Designing a minibinder for the flagellar protein FliS

The binder covers a largely helical surface of Ligilactobacillus FliS, where a hydrophobic patch of leucine, methionine and isoleucine lies beside several acidic side chains. All structures and outcomes here are computed, so judgments about binding describe modelled interfaces that no experiment has tested.

Target sequence: MTNPYASHKNDYLRNQVMSASPNKLIEMLIEGAIKSIKKAEMAIEDKKIEAANNEIVHAQDIVDELKFSVNKEIEGDIPQQLISTYDVVEQELIQANIHKDKNHLEIALTMLNELLDAWKQITK

Starting binder, 73 residues: MTREEKRAALREALRELREELRAWRETGVRSIDQAGLAFLYLIGHDVFADDPELQREFREFLRELRRFRRERQ

The two are predicted to dock like this:
Amino acid sequence: MTNPYASHKNDYLRNQVMSASPNKLIEMLIEGAIKSIKKAEMAIEDKKIEAANNEIVHAQDIVDELKFSVNKEIEGDIPQQLISTYDVVEQELIQANIHKDKNHLEIALTMLNELLDAWKQITK
Amino acid sequence: MTREEKRAALREALRELREELRAWRETGVRSIDQAGLAFLYLIGHDVFADDPELQREFREFLRELRRFRRERQ
């Protein structure tokens, strides 16, 4: 059964994605990873292991894309700090998927939410 | 968009990304559309649950993309 709410949300999101600036796309990707991690937490609570696996892998794919998108031409420590942050998030997601452990997911969420807040300051 | 329309849009986006990766590999000039990738990640995820073949095609593309990116670092 399709959810009419979900259908309208997807149309809106498609337009946002296709017209977004590069910095806005990064913000949207961070939000997407956070959403998948929250879905994985719910799946773990519901003992839906395959669903949890799929959501964690999806978040890992997004984080890997974010890591590749880091602009290494920016001078200073910010590019390496971003890469290191994404590496830690990736490791927490790997551990969460092996153990189906919400604690690792909460660490990843904390780090991604802090990054999202910083990124929103940049995209003002 | 209906589910069928989303599937068609996702397949077209994936086809375009494959063409862009091929062009990048051949010319050395980056041509991957970041919005197209974001579209697959953000909108495609829900569709992939109901379409294992499309999911497999996307994962194969991601493997190829990541292998190529590693080789060029």

Initially, the binder's second helix lies against target Met28, Leu29 and Ile62, while its third faces target Asp61, Asp64, Glu65 and Phe68. Each variant mutates the reference, meaning the best binder so far.

1. Is E20Q/Q34R/Y41L a predicted upgrade over the starting design? No, it's a sideways move, and the reference stays. In helix 2, binder Leu41 keeps tyrosine's packing against target Leu29, Asp61, Ile62 and Glu65 and its backbone hydrogen bond to target His58, suggesting that the ring is dispensable. Binder Arg34 settles against target Ser69, while position 20 stays off the interface.

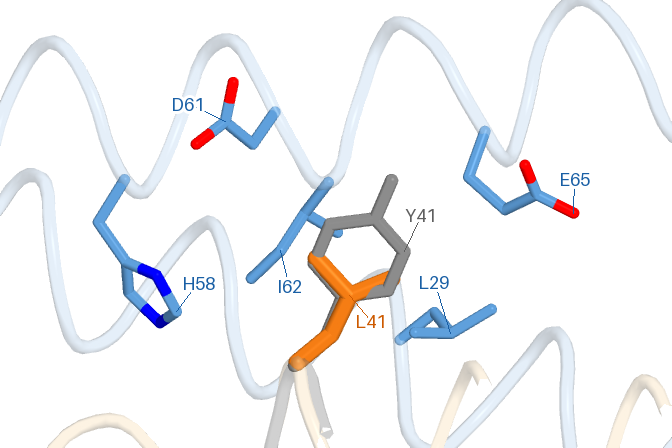
Y41L is shown with the old side chain gray, the new one orange, and target Leu29, His58, Asp61, Ile62 and Glu65 blue. Each close-up shows one of several predicted models, with close polar atoms joined by dashes; a bond that most other predictions lack is treated as absent in the text.

2. Is the R25K/Y41L/I43E variant predicted to bind less well than the reference? No, it is predicted to bind better and becomes the reference. Binder Leu41 sits as in variant 1, and binder Leu37 and Leu62 again gain contacts with target Glu65 and Asp61. I43E gives up target Leu13, which binder Met1 now touches, and position 25 has no lasting contact. Since Y41L also appears in a tie, it cannot take sole credit.

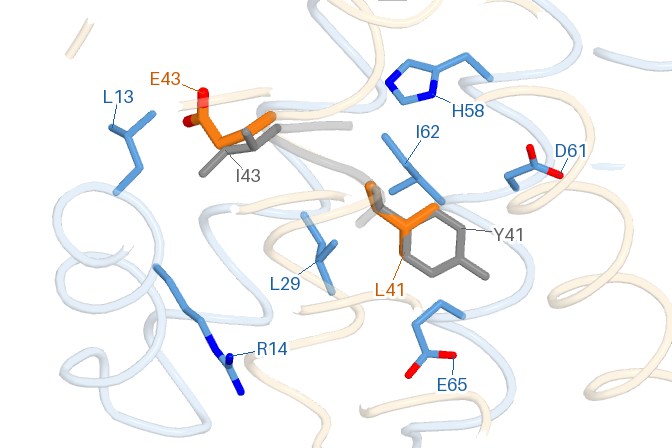
Y41L and I43E are shown with target Leu13, Arg14, Leu29, His58 and Ile62.

3. Does M1Y/E16D/L41D bring about stronger predicted binding? No, it weakens greatly, and no reliable pose emerges. In the reference, binder Met1 touches target Asn10 and Leu13, and binder Glu16 pairs with target Arg14. L41D is a plausible culprit, since it would put a negative charge against hydrophobic and acidic target residues.

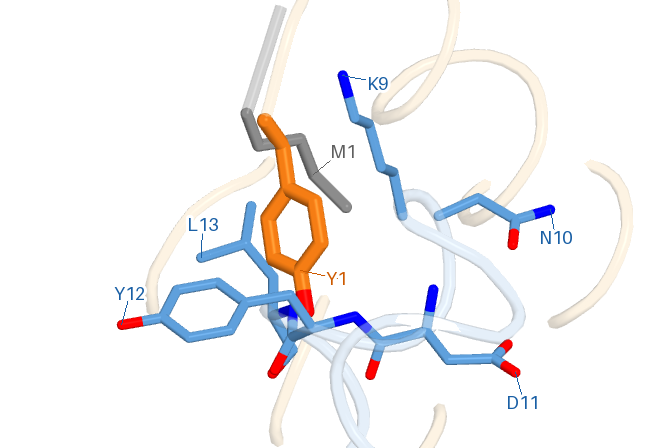
M1Y, laid onto the earlier design's pose, is shown with target Lys9 through Leu13.

4. Is F39I/L62N/R69W an upgrade for predicted binding? No, it's a downgrade. Binder Trp69 keeps contact with target Phe68 but loses arginine's salt bridge to target Glu65. F39I trades target Arg14 and Val17 for Leu13, and L62N adds a hydrogen bond to target Asp61. The pose also shifts, taking binder Leu41 off target Leu29, so several causes are possible.

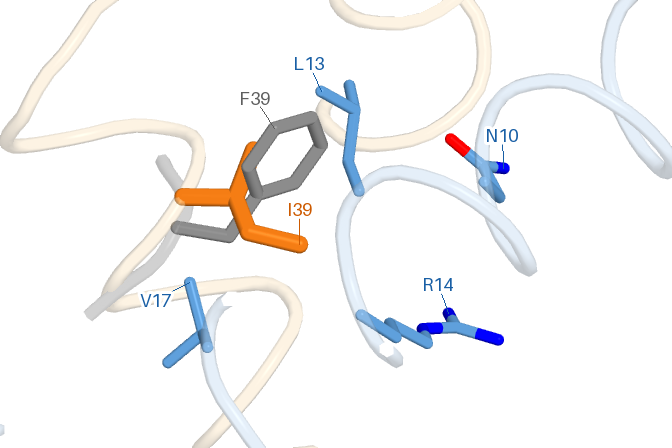
F39I is shown with target Asn10, Leu13, Arg14 and Val17.

5. Is the A9I/H45L variant expected to bind less well than the reference? Yes, less well. Binder His45 hydrogen-bonds to target Glu55 and rests against both it and His58, whereas leucine keeps only the His58 contact. Losing that polar partnership may explain the decline, although A9I also switches from target Asn10 to Leu13.

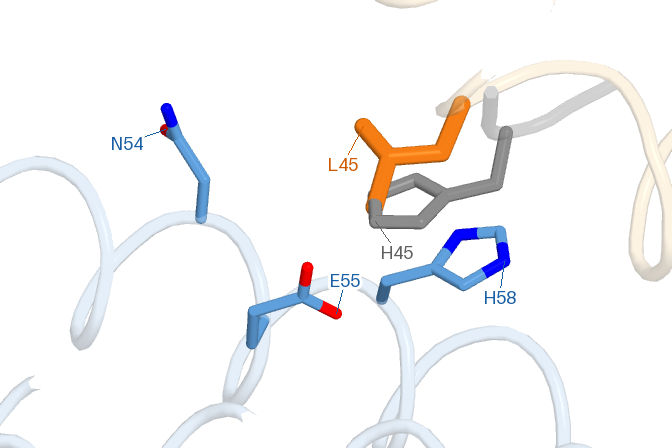
H45L is shown with target Asn54, Glu55 and His58.

6. Does L41Y/L42Q/H45K strengthen modelled binding? No, it weakens sharply. Binder Leu42 nestles against target Met28 and Leu29, but polar glutamine only grazes the surface. Binder Tyr41 also loses target Leu29, so uncovering the hydrophobic patch is a likely cost. A salt bridge from binder Lys45 to target Glu55 does not rescue the combination.

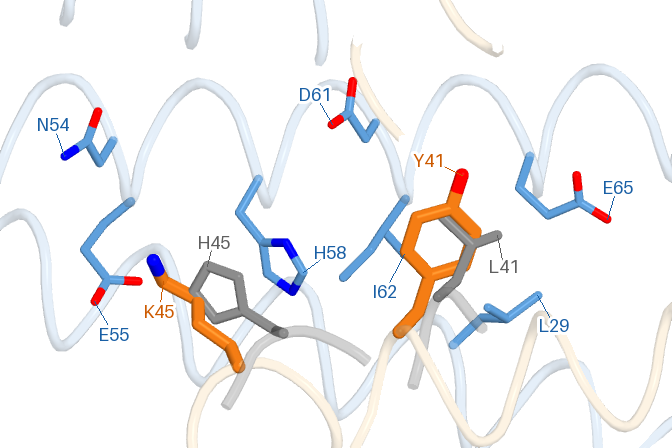
L41Y and H45K are shown with target Leu29, Glu55, His58, Asp61 and Glu65.

7. Is R30E/L41Y/H45A a predicted upgrade? No, it's a downgrade. Binder Tyr41 preserves leucine's contacts and adds a hydrogen bond to the backbone of target Asp61. However, H45A removes the hydrogen bond to target Glu55, and R30E lets go of target Phe68. Those losses seem the likelier causes.

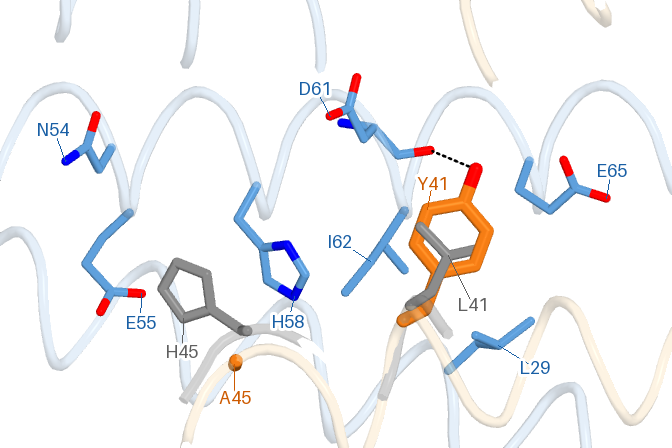
L41Y and H45A are shown with target Leu29, Glu55, His58, Asp61 and Glu65.

8. Is the K6A/A8L/E12V/R69F variant predicted to bind less well? Yes, much less well. The three helix 1 positions have little or no target contact before or after. Binder Phe69 still meets target Phe68 but cannot form a salt bridge with target Glu65. This points to arginine's charge, though the other mutations could affect the binder's own helix.

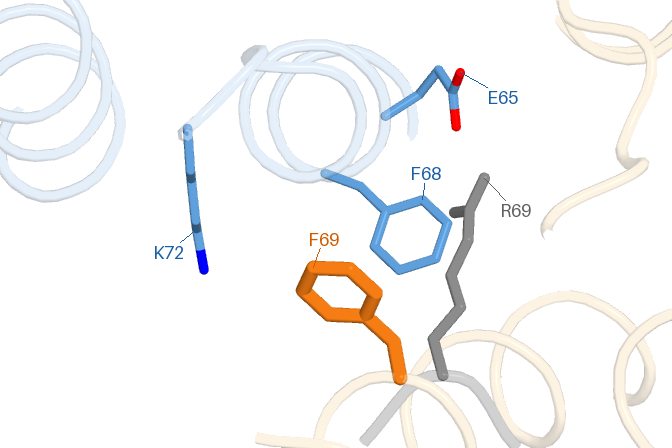
R69F is shown with target Glu65, Phe68 and Lys72.

9. Does M1Y/Q34H/L41H/R69I bring about stronger computed binding? No, it falls far below the reference. The pose shifts, and the more polar binder His41 loses leucine's packing against target Leu29, Ile62 and Glu65. R69I drops the salt bridge to target Glu65, Q34H the hydrogen bond to target Ser69, and M1Y the contacts with target Asn10 and Leu13. Their costs cannot be separated.

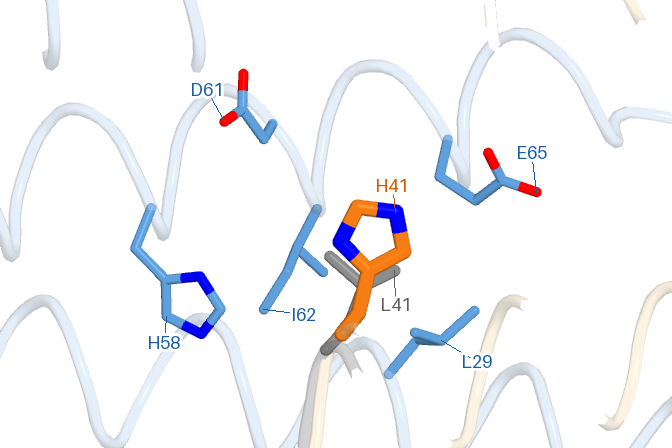
L41H is shown with target Leu29, His58, Asp61, Ile62 and Glu65.

10. Is A35V/R69P an upgrade for predicted binding? No, it's a downgrade. Binder Val35 touches target Val17 and Met18 just as alanine does. R69P removes the salt bridge to target Glu65, and binder Arg66 loses its bridge to target Asp64. Proline may also distort the end of helix 3.

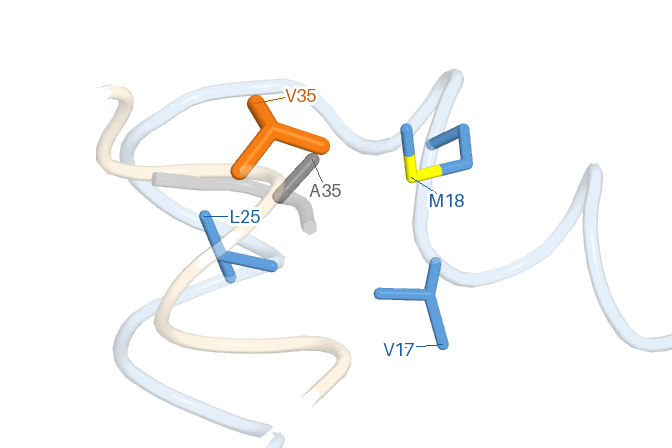
A35V is shown with target Val17, Met18 and Leu25.

11. Is the F39Y/R69L variant expected to bind less well? Yes, far less well. Binder Tyr39 retains target Arg14 and Val17 and adds Met18, while binder Leu69 keeps target Phe68 but forfeits Glu65. The missing charge is again suspect, although binder Glu16 also loses its salt bridge to target Arg14.

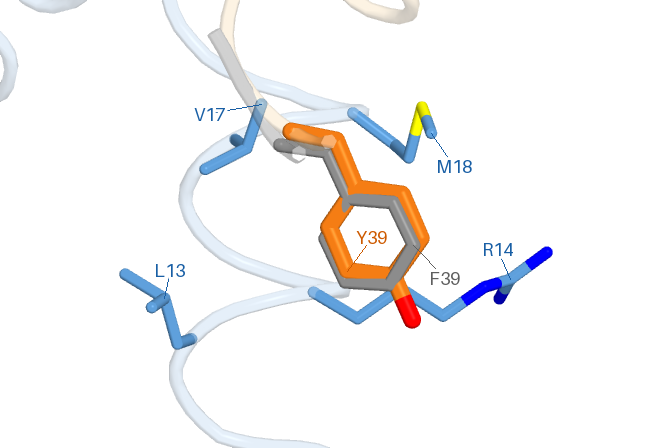
F39Y is shown with target Leu13, Arg14, Val17 and Met18.

12. Does E5L/Q34R bring about stronger predicted binding? Yes, and this variant becomes the reference. E5L removes a salt bridge to target Lys9, and Q34R exchanges a hydrogen bond to target Ser69 for glancing contacts. Binder Asp46 gains a salt bridge to target Lys35 but also approaches the like-charged target Glu55. These contacts do not readily explain the gain.

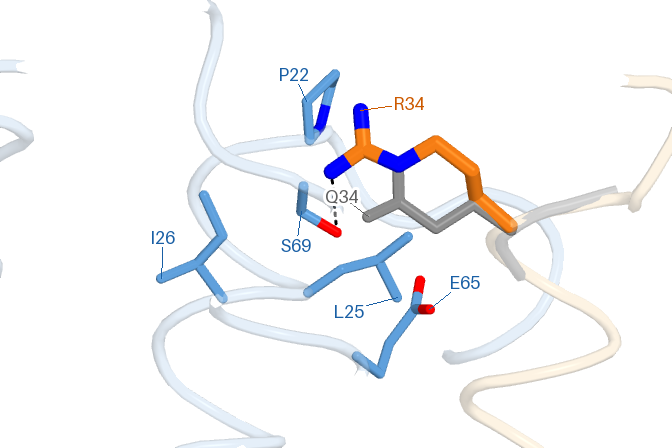
Q34R is shown with target Pro22, Leu25, Ile26, Glu65 and Ser69.

13. Is T27E/D33S/R34P/A35S a predicted upgrade? No, it's a sideways move and is not carried forward. Binder Ser35 keeps target Met18 and adds Leu25, while binder positions 27, 33 and 34 touch the target lightly at most, before or after. The region around the start of helix 2 appears tolerant.

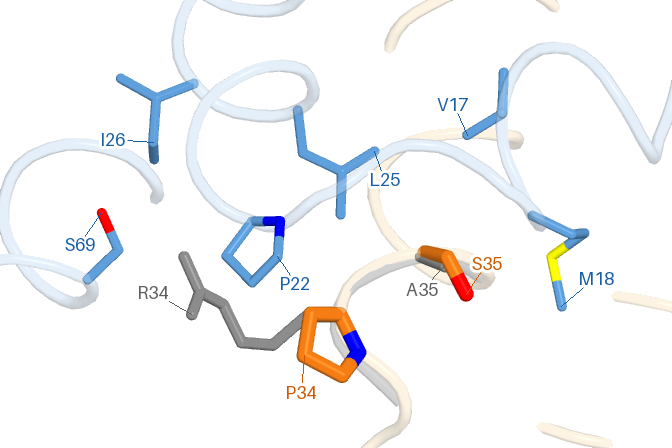
A35S and R34P are shown with target Met18, Pro22, Leu25 and Ser69.

14. Is the F39Q/R66K/R69P variant predicted to bind less well? Yes, by a wide margin. Binder Lys66 preserves the salt bridge to target Asp61, but F39Q releases target Arg14 and Val17, and R69P releases target Asp64, Glu65 and Phe68. Binder Arg70 picks up the last two, apparently without making up for the losses.

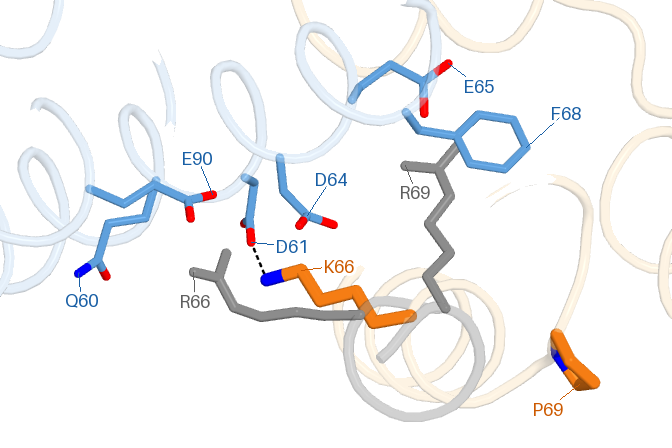
R66K and R69P are shown with target Asp61, Asp64, Glu65 and Phe68.

15. Does L10V/E20Q/D46E/Q55K strengthen modelled binding? Yes, and the variant becomes the reference. D46E gives up salt bridges to target Lys35 and Lys39 but ends the close approach to target Glu55. Binder Arg59 and Arg66 gain bridges to target Asp61 and Asp64, respectively. Binder Lys55 brushes target Asn54, and binder positions 10 and 20 remain out of contact. Better charge matching may contribute, but no mutation is isolated.

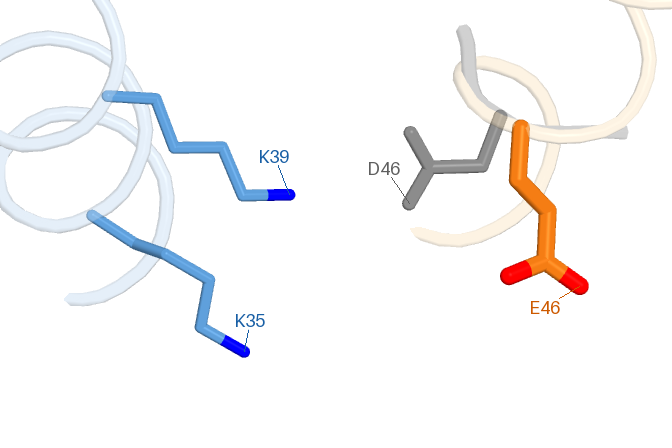
D46E is shown with target Lys35 and Lys39.

16. Is L41F/R59K/R66N an upgrade for predicted binding? No, it's a sideways move, leaving the reference unchanged. Binder Phe41 covers leucine's patch, and binder Lys59 keeps the salt bridge to target Asp61. R66N trades bridges to target Asp61 and Asp64 for contact with Phe68, while binder Arg70 pairs with target Asp64, perhaps compensating.

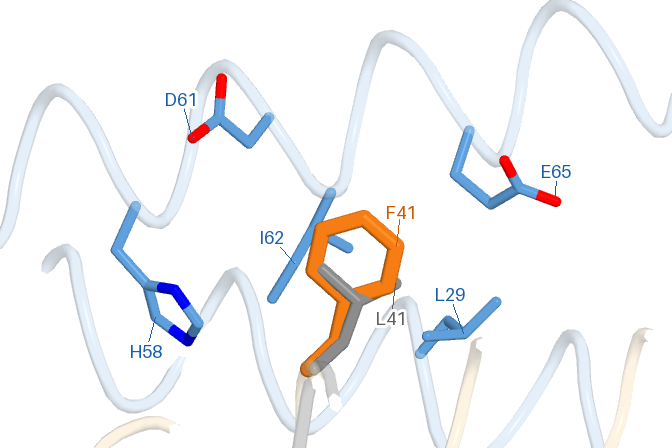
L41F is shown with target Leu29, His58, Asp61, Ile62 and Glu65, with the old binder laid onto the new pose.

The best design is variant 15, which has a confidently modelled interface and is predicted to bind far better than the start. It carries R25K, Y41L and I43E from variant 2, E5L and Q34R from variant 12, and its own L10V, E20Q, D46E and Q55K.

Final binder: MTRELKRAAVREALRELREQLRAWKETGVRSIDRAGLAFLLLEGHEVFADDPELKREFREFLRELRRFRRERQ

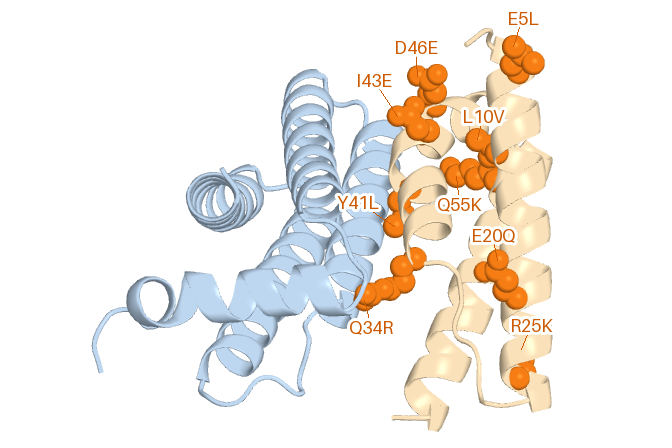
The final complex is shown with the target pale blue, the binder pale orange, and side chains that differ from the start as orange spheres.

Because every variant combines mutations, the preferences of FliS are inferences. The predictions favor a hydrophobic face on binder helix 2, with Ala38, Leu41 and Leu42 covering target Met28, Leu29 and Ile62, supported by binder Leu37 and Leu62. Binder position 41 accommodates leucine, phenylalanine or tyrosine.

Around that patch, they favor binder His45 hydrogen-bonding to target Glu55, and positive side chains at binder positions 59, 66 and 69 facing target Asp61, Asp64 and Glu65. Binder Arg66 appears replaceable when a neighbor steps in, whereas every variant replacing His45 or Arg69 fares worse. The predictions therefore favor keeping both, and avoiding aspartate or histidine at binder position 41 and glutamine at 42.